# Reading a Nanobody Interface on a PemK-like Protein

A loop tyrosine sits at the heart of this target site, and all three binding loops of the nanobody reach it. The target is a PemK-like protein from a Vulcanimicrobiota bacterium; PemK proteins are best known as the toxins of bacterial toxin–antitoxin systems. Everything below is computed, not measured: structures are modelled, and each shift in binding reflects how favorably a structure prediction model rates that variant's interface.

Target, PemK-like protein: MTPGSIVVVDWRDALPESGEPSKQRPAVVVGRGDLFHGDFGYLLVVPLTGDAAMCIAEASVEVPPTRENYCSKRCYALSWNVQSVPKRRVRATEARVTAAELKAIRDQIARLVER

Starting binder, a nanobody: EVQLVESGGGLVQAGGSLRLSCAASGRTDSTDQMGWFRQAPGKERTFVARIILSNGETYYADSVKGRFTISRDNAKNTVYLQMNSLKPEDTAIYYCAALNFDPDNWGTIYWGQGTQVTVSS

Computed backbone of the complex, before any changes:
């Protein structure tokens, strides 16, 4: 799993007694490969969604369907919702965002936490 | 769960054609795409073609553009791969896949058993 990969994260956010299944949601790997490597047990990711209402200007990147990303409709990478996740909750896929999209996401994250 | 039944593989001379079929059954209501992948001996499985079931959009690997065509029969939950101008490098096990890549309901990929395609020179 390298930067720009789309992965599936199991965010087990359903209430146990509700009968709802665990939610598996796609995310883009954005953490530096030289920092999030080997035995380090976490990845830094940005969620993907189809819900445009989750977007914040200059903190979300539009990800239209491409051959490489396997999206079936327009998606949004939510840079404002960058988070660390344990690798054991992550399943790799063959899907990727473009290099330009990865750069845009990383640039947004950098602006969110510093000048 | 989705079951996939593949057919149409075989041995063919270079320059020839084959048509693969894949029928999906079971819980297909969460499937938003179907497609074909292939695995040559000693190599990883690679993308060949896929079709988005809601709107018919298609995507192809560069190595097969212009030679292969994916199509569907909505009434039968069946997709086809028409393979023309076959080359020896097209020799592989071809796997049908049923996919859900909707970001609000991203689920599992279901694989068929695979069908062998062998292209002799």
């Amino acid at each position: 799993m390298t930067p720009g990969s789309i992965v599936v994260v199991d965010w087990r956010d359903a209430l146990p007694e509700s009968g709802e299944p665990s939610k598996q949601r796609p995310a883009v790997v954005v953490g530096r490969g030289d920092l999030f490597h080997g035995d380090f047990g976490y990845l830094l990711v940005v969620p993907l969604t189809g819900d445009a209402a989750m977007c914040i200007a200059e903190a979300s990147v539009e990800v239209p369907p491409t051959r490489e990303n396997y999206c079936s409709k327009r998606c949004y990478a939510l840079s404002w919702n960058v988070q660390s996740v344990p690798k054991r909750r992550v399943r790799a896929t063959e899907a990727r965002v473009t290099a330009a999209e990865l750069k845009a996401i990383r640039d947004q994250i950098a602006r969110l936490v510093e000048r | 769960e989705v079951q996939l039944v593949e057919s149409g593989g075989g041995l063919v001379q270079a320059g020839g054609s084959l048509r693969l079929s894949c029928a999906a059954s079971g819980r297909t209501d969460s499937t938003d795409q179907m497609g074909w992948f292939r695995q040559a001996p000693g190599k990883e499985r690679t993308f060949v073609a896929r079709i988005i079931l809601s709107n018919g959009e298609t995507y192809y690997a560069d190595s097969v553009k212009g030679r292969f065509t994916i199509s569907r029969d909505n009434a039968k939950n069946t997709v086809y791969l028409q393979m023309n101008s076959l080359k020896p490098e097209d020799t592989a096990i071809y796997y049908c896949a049923a996919l859900n890549f909707d970001p609000d309901n991203w689920g599992t990929i279901y694989w068929g058993q695979g069908t062998q395609v062998t292209v002799s020179s």

The tyrosine is the target's Y70. In the starting model, the binder's Q33 (CDR1) hydrogen-bonds to its backbone, while R50 (CDR2) and F101 (CDR3) pack on it. To one side lie the target's T66 and R67, met by the binder's R50 and Y59. To the other are S72 and the positively charged K73. Further off, a greasy patch of I6, V8 and P26 receives the binder's W106. Each candidate below alters the best sequence so far, called the parent sequence.

## 1. Positions 59 and 104

What happens when the first candidate carries Y to R at position 59 in CDR2 and D to N at position 104 in CDR3?

Predicted binding is plainly weaker, so the starting design remains the parent sequence. There, Y59 packs on the target's T66 and R67, while D104 hydrogen-bonds to T49 and the backbone of G50 and forms a salt bridge with K73. The model finds no reliable placement for the variant, so its new contacts are unknown. A likely factor is charge: R59 brings a positive group towards the target's R67, and N104 gives up the negative charge that pairs with K73.

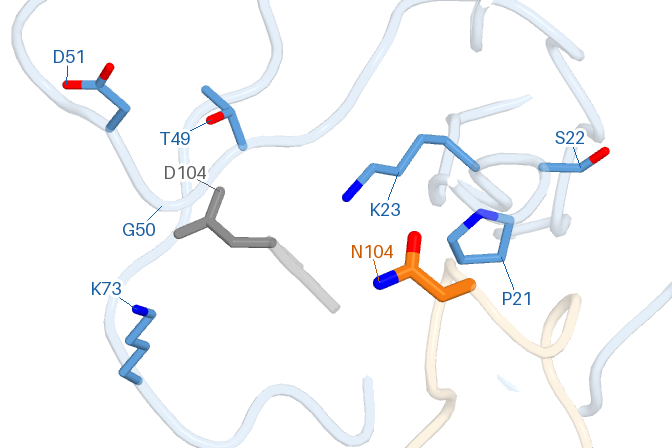
D to N at position 104, with the old side chain gray, the new one orange and target residues including T49, G50 and K73 blue, the variant laid onto the earlier design's pose. These views use one predicted model apiece and draw its polar contacts as dashes; the text follows the consensus of the predictions, so the two can differ.

## 2. Positions 101, 102 and 106

Can three CDR3 substitutions work together: F to Y at position 101, D to E at position 102, and W to F at position 106?

This candidate is predicted to be advantageous and becomes the new parent sequence. Y101 still packs on the target's Y70. F106 keeps W106's contacts with I6, V8 and P26, adds T93 and A95, and gains a hydrogen bond from its own backbone to R91. There are costs: E102 loses D102's salt bridge with K73 and only grazes S72, P103 no longer packs on T49 or C75, and D104 drops its hydrogen bond to T49. The smaller ring at 106 may settle better into the greasy patch, but the three changes came together and cannot be credited separately.

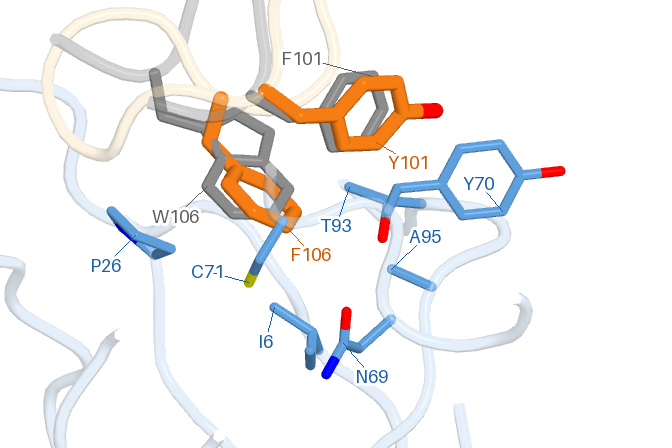
W to F at position 106 and F to Y at position 101, near target residues I6, P26, Y70, T93 and A95.

## 3. Positions 33, 103 and 106

Does the new parent sequence accept Q to L at position 33 in CDR1, with P to E at position 103 and F to W at position 106 in CDR3?

The combination is expected to reduce affinity severely, and the parent sequence stands. In the parent, Q33's side chain hydrogen-bonds to the backbone of the target's Y70, P103 packs on P26, and F106 covers I6, V8, P26, T93 and A95. The variant's own pose is too uncertain to read. One probable contributor is L33, whose hydrocarbon side chain cannot replace the hydrogen bond made by Q33.

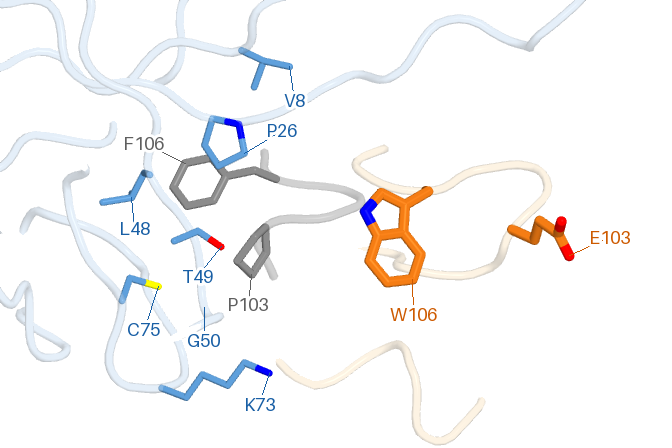
F to W at position 106 and P to E at position 103, laid onto the earlier design's pose near target residues V8, P26, L48 and K73.

## 4. Positions 29 and 54

What do D to F at position 29 in CDR1 and S to E at position 54 in CDR2 do together?

They are predicted to be tolerated, with binding about the same, so the parent sequence does not change. Neither position holds a steady contact with the target before or after, which fits the neutral result. The one visible shift is elsewhere: the binder's P103 trades its packing on the target's P26 for packing on T49.

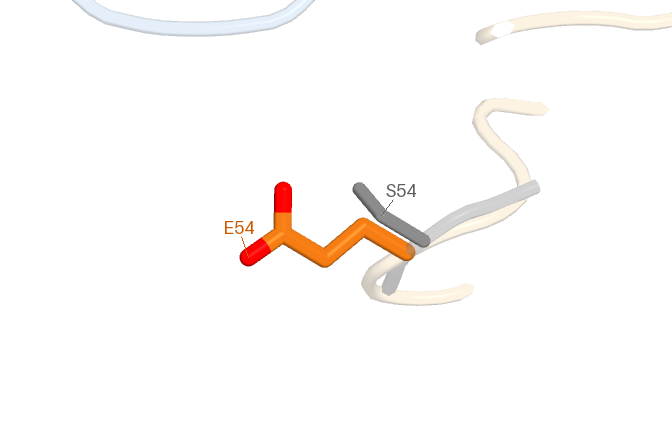
S to E at position 54, with no target residue close enough to be drawn.

## 5. Positions 50, 52 and 101

How does the parent sequence respond to R to K at position 50 and I to P at position 52, both in CDR2, plus Y to F at position 101 in CDR3?

Predicted binding is far weaker, and the candidate is set aside. In the parent, R50 hydrogen-bonds to the backbone of the target's T66 and R67 and packs on R67 and Y70; I52 packs on S72, and Y101 on Y70. None of these can be traced with confidence in the variant. K50 keeps the positive charge but has fewer hydrogen-bonding groups than arginine, which may make it a poor stand-in.

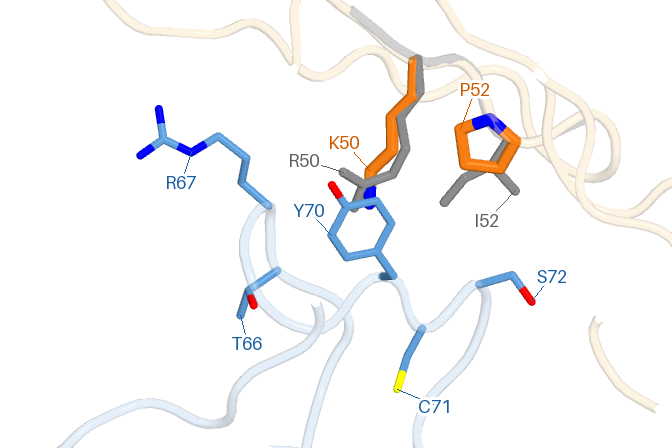
R to K at position 50 and I to P at position 52, laid onto the earlier design's pose near target residues T66, R67, Y70 and S72.

## 6. Positions 50 and 101

What if R to K at position 50 is paired instead with Y to V at position 101?

This candidate underperforms in silico by a wide margin, leaving the parent sequence in place. Both parent residues meet the target's Y70: R50 packs on it while also bonding to the backbone of T66 and R67, and Y101 lays its side chain against it. The variant yields no dependable interface for comparison. V101 has no aromatic ring to offer the target's tyrosine, a plausible part of the loss, though K50 could be just as responsible.

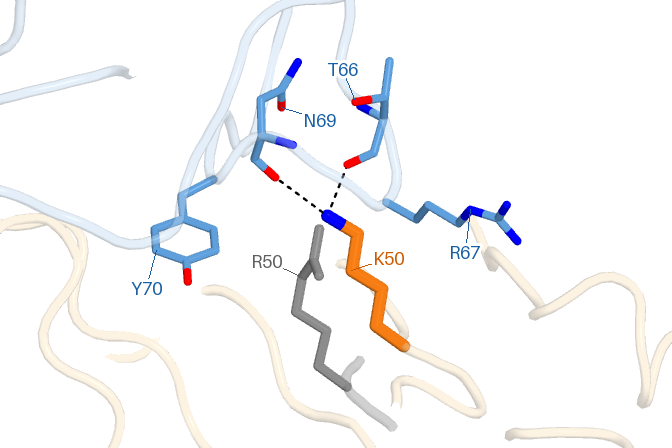
R to K at position 50, near target residues T66, R67, N69 and Y70.

## 7. Positions 32, 59 and 107

Could D to H at position 32 in CDR1, Y to V at position 59 in CDR2 and G to D at position 107 in CDR3 improve the fit?

The trio is predicted to be badly damaging, and the parent sequence is kept. Its D32 hydrogen-bonds to and packs on the target's S72, Y59 packs on T66 and R67, and G107 has only a fleeting contact with R91. The model cannot say where the altered side chains would lie. V59 is much smaller than tyrosine and probably covers less of T66 and R67, but the other two changes may matter as well.

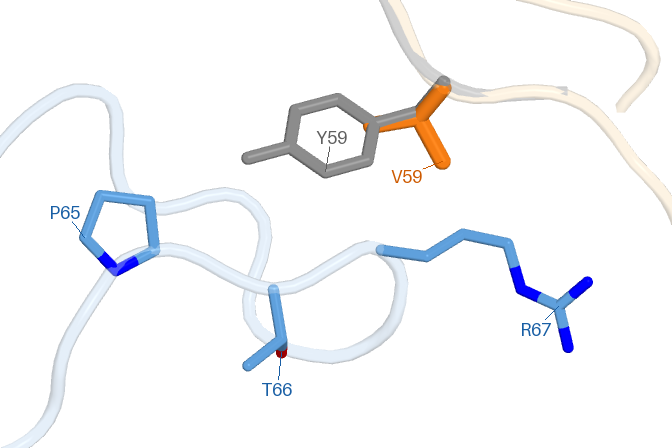
Y to V at position 59, laid onto the earlier design's pose near target residues P65, T66 and R67.

## 8. Positions 52, 59 and 106

What follows from I to P at position 52 and Y to F at position 59 in CDR2, with F to D at position 106 in CDR3?

A large loss of affinity is expected, so nothing is carried forward. The parent's I52 packs on the target's S72, Y59 on T66 and R67, and F106 on I6, V8, P26, T93 and A95. With the variant's placement unresolved, those contacts cannot be followed. D106 is the likeliest offender on chemical grounds, since it would put a negative charge against a largely greasy patch.

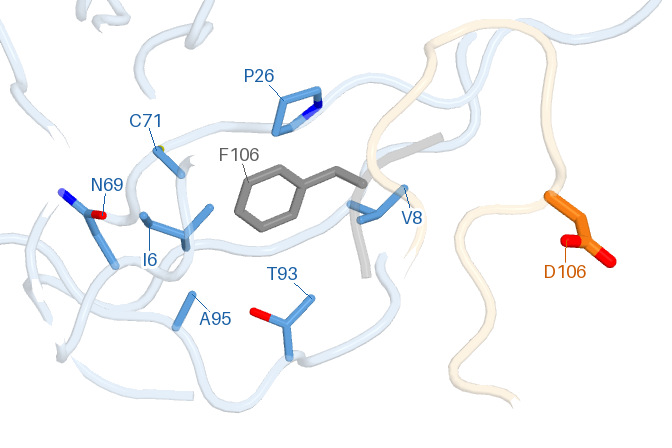
F to D at position 106, laid onto the earlier design's pose near target residues I6, V8, P26, T93 and A95.

## 9. Positions 50, 101 and 102

Will the interface take R to Q at position 50 in CDR2 along with Y to R at position 101 and E to H at position 102 in CDR3?

In silico, the candidate falls far short of the parent sequence, which remains the reference. R50's bonds to the backbone of the target's T66 and R67 are at stake, as is the packing of both R50 and Y101 on Y70; E102 merely brushes S72. No trustworthy pose shows what replaces them. Q50 is shorter than arginine and uncharged, so it may not fill the same role.

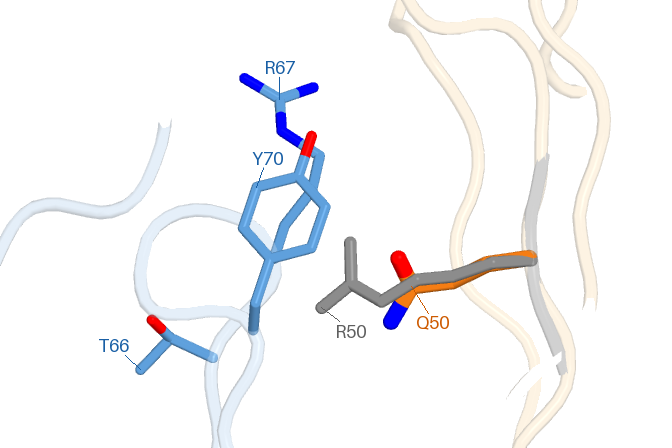
R to Q at position 50, laid onto the earlier design's pose near target residues T66, R67 and Y70.

## 10. Positions 50 and 103

Is there room for R to Y at position 50 in CDR2 and P to L at position 103 in CDR3?

The pair is expected to hurt binding greatly, and the parent sequence stays as it was. Its R50 combines hydrogen bonds to the backbone of the target's T66 and R67 with packing on R67 and Y70, while P103 packs on P26. The model commits to no arrangement for the variant. Y50 brings an aromatic ring but lacks arginine's charge and its several hydrogen-bonding groups, a reasonable though unproven explanation.

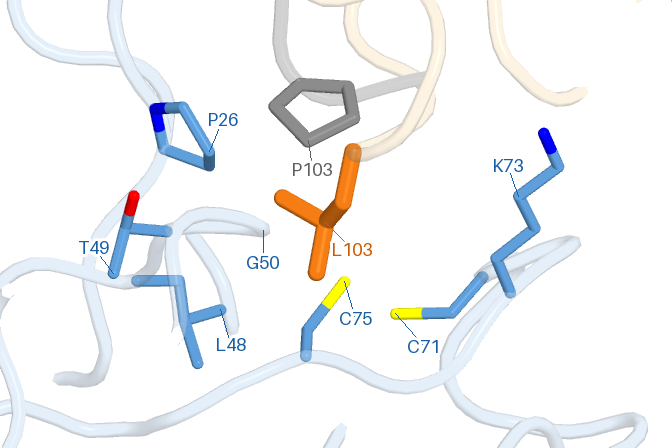
P to L at position 103, near target residues P26, L48, T49, K73 and C75.

## 11. Positions 52, 59 and 102

How do I to Q at position 52 and Y to M at position 59, in CDR2, fare with E to V at position 102 in CDR3?

Predicted binding drops sharply, and the parent sequence survives unchanged. There, I52 packs on the target's S72 and Y59 on T66 and R67, whereas E102 scarcely meets S72. The variant's contacts are left undetermined. M59 has neither the ring nor the hydroxyl of tyrosine, which may weaken the cover over T66 and R67, but the substitutions are not separated.

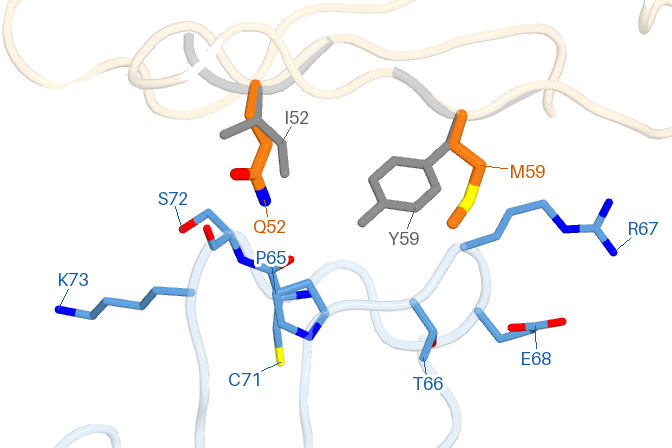
Y to M at position 59 and I to Q at position 52, laid onto the earlier design's pose near target residues T66, R67, S72 and K73.

## 12. Positions 32, 59 and 101

Do three conservative-looking substitutions pass: D to E at position 32, Y to F at position 59 and Y to L at position 101?

They are predicted to be strongly damaging as a set, so the parent sequence holds. E32 keeps the negative charge of D32, which hydrogen-bonds to the target's S72, and F59 keeps the ring that packs on T66 and R67. Even so, the modelled complex loses its definition. L101 may contribute, being greasy but not aromatic where the parent's Y101 meets the target's Y70.

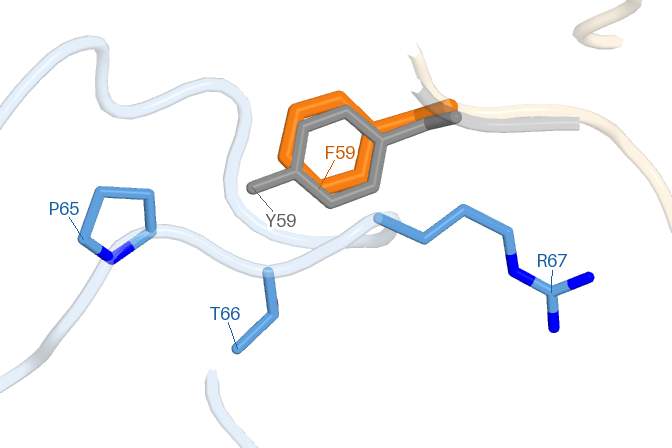
Y to F at position 59, near target residues P65, T66 and R67.

## 13. Positions 54 and 103

What does the parent sequence gain or lose from S to E at position 54 in CDR2 and P to M at position 103 in CDR3?

This candidate outperforms it in silico and becomes the new parent sequence. E54 now forms a salt bridge with the target's K73, where S54 had no steady contact. M103 keeps P103's packing on P26 and extends it to L48, T49 and C75. A longer, flexible, greasy side chain suits that surface, and opposite charges suit K73. The same E54 made no contact in candidate 4, so its value may depend on its surroundings; the shares of the two changes remain unknown.

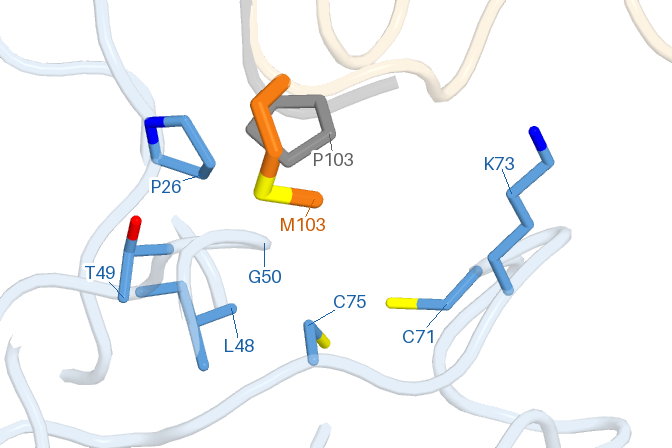
P to M at position 103, near target residues P26, L48, T49 and C75.

## 14. Positions 50, 103 and 106

Can this new parent sequence absorb R to V at position 50, M to N at position 103 and F to W at position 106?

The answer in silico is a steep fall in binding, and the parent sequence is retained. It relies on R50 at the target's T66, R67 and Y70, on M103 across P26, L48, T49 and C75, and on F106 over I6, V8, P26, T93 and A95. The variant offers no firm pose in which to check them. N103 is shorter and more polar than methionine, a probable handicap on that mostly greasy surface.

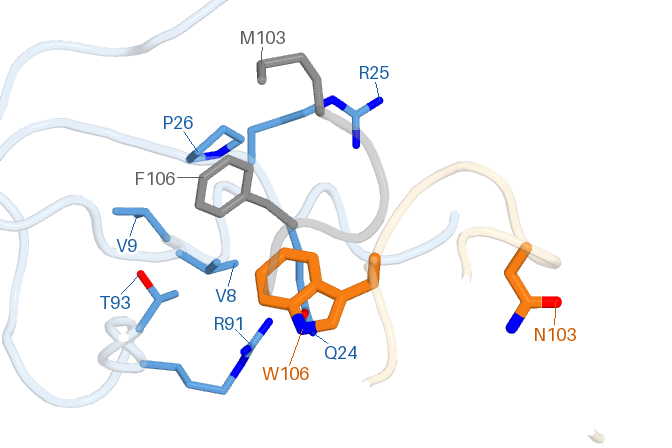
F to W at position 106 and M to N at position 103, laid onto the earlier design's pose near target residues V8, P26, R91 and T93.

## 15. Positions 50 and 106

What becomes of binding with R to H at position 50 in CDR2 and F to Q at position 106 in CDR3?

It is expected to be much weaker, and the candidate is not adopted. The parent's R50 bonds to the backbone of the target's T66 and R67, while F106 packs on I6, V8, P26, T93 and A95 and uses its own backbone to bond with R91. Where the variant would sit is unclear. Q106 swaps an aromatic ring for a polar amide, which likely suits the greasy patch less well.

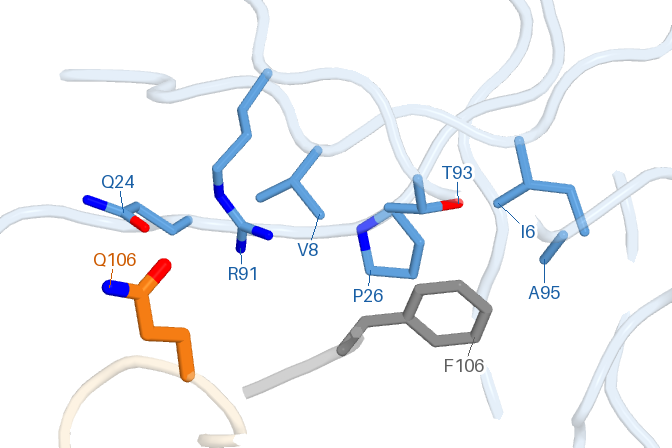
F to Q at position 106, laid onto the earlier design's pose near target residues I6, V8, P26, R91 and T93.

## 16. Positions 50, 102 and 106

And R to N at position 50, with E to S at position 102 and F to N at position 106?

The set is predicted to be highly unfavorable, so the parent sequence continues. E102 has no steady contact with the target there, which directs attention to R50 at T66, R67 and Y70, and to F106 at the I6, V8 and P26 patch. The variant's geometry cannot be trusted. N50 is much shorter than arginine and carries no charge, so it probably cannot recover the same contacts.

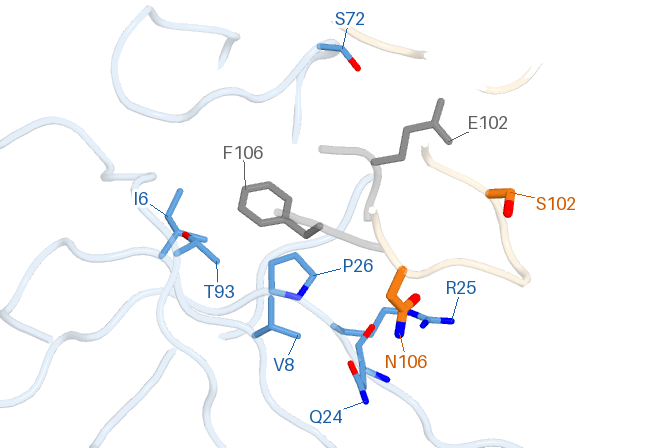
F to N at position 106 and E to S at position 102, laid onto the earlier design's pose near target residues I6, V8, P26 and S72.

## 17. Positions 29, 101 and 108

What is the effect of D to F at position 29 in CDR1, with Y to F at position 101 and T to K at position 108 in CDR3?

The candidate is expected to enhance affinity and becomes the new parent sequence. F101 keeps its packing on the target's Y70, so the tyrosine hydroxyl seems unnecessary here. Neither F29 nor K108 makes a steady contact. The one new contact comes from an unchanged residue, the binder's L99, which now packs on Y70 too. That extra greasy contact may help, but the contacts do not show which substitution is responsible.

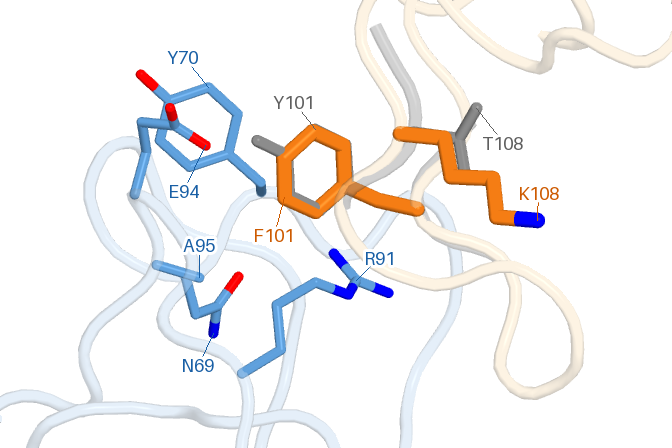
Y to F at position 101 and T to K at position 108, near target residues N69, Y70, R91, E94 and A95.

## 18. Positions 103 and 106

Does the parent sequence withstand M to G at position 103 and F to I at position 106, both in CDR3?

Predicted binding is far weaker, and the parent sequence is unchanged. Its M103 packs on the target's P26, L48, T49 and C75, and F106 on I6, V8, P26, T93 and A95. The model gives no settled view of the variant. G103 has no side chain with which to cover that surface, a likely cause; I106 stays greasy but loses the aromatic ring.

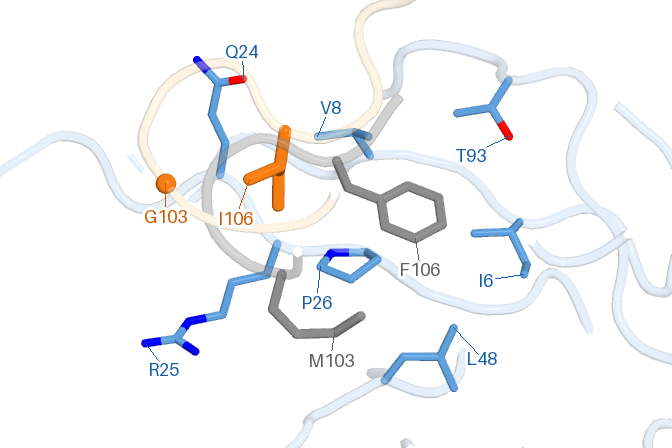
F to I at position 106 and M to G at position 103, near target residues I6, V8, P26, L48 and T93.

## What this target wants from a binder

The best design overall is candidate 17, whose predicted binding is far stronger than that of the starting nanobody.

Final binder: EVQLVESGGGLVQAGGSLRLSCAASGRTFSTDQMGWFRQAPGKERTFVARIILENGETYYADSVKGRFTISRDNAKNTVYLQMNSLKPEDTAIYYCAALNFEMDNFGKIYWGQGTQVTVSS

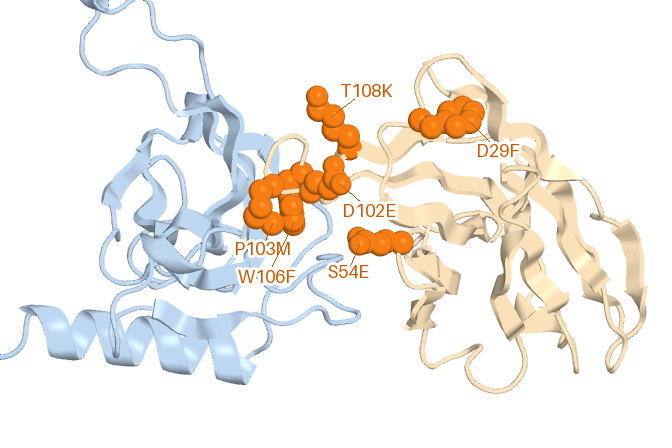
The whole final complex, with the target pale blue, the binder pale orange and the side chains that differ from the start shown as orange spheres.

The predictions favor keeping R50, which reaches the target's T66, R67 and Y70. K, Q, Y, V, H and N all accompany large losses there, though always alongside other changes. Position 101 favors an aromatic side chain against Y70: F and Y both appear in improved designs, while V, R and L appear only in failures.

At position 106, F is the best supported choice for the patch around I6, V8 and P26. The starting W also fits there, but returning to it coincides with large losses, as do D, Q, N and I. At position 103, M is favored for its reach over P26, L48, T49 and C75; E, L, N and G all sit in failed combinations. An acidic side chain at position 54 can pair with K73, although that contact does not always form.

D32, Q33, I52 and Y59 are best left alone on this evidence, since every combination that alters them is predicted to bind less well. None was tested singly, so their individual importance is unproven. The broader pattern is to avoid polar or charged groups against the greasy patch, added positive charge near R67, and changing several contact residues at once.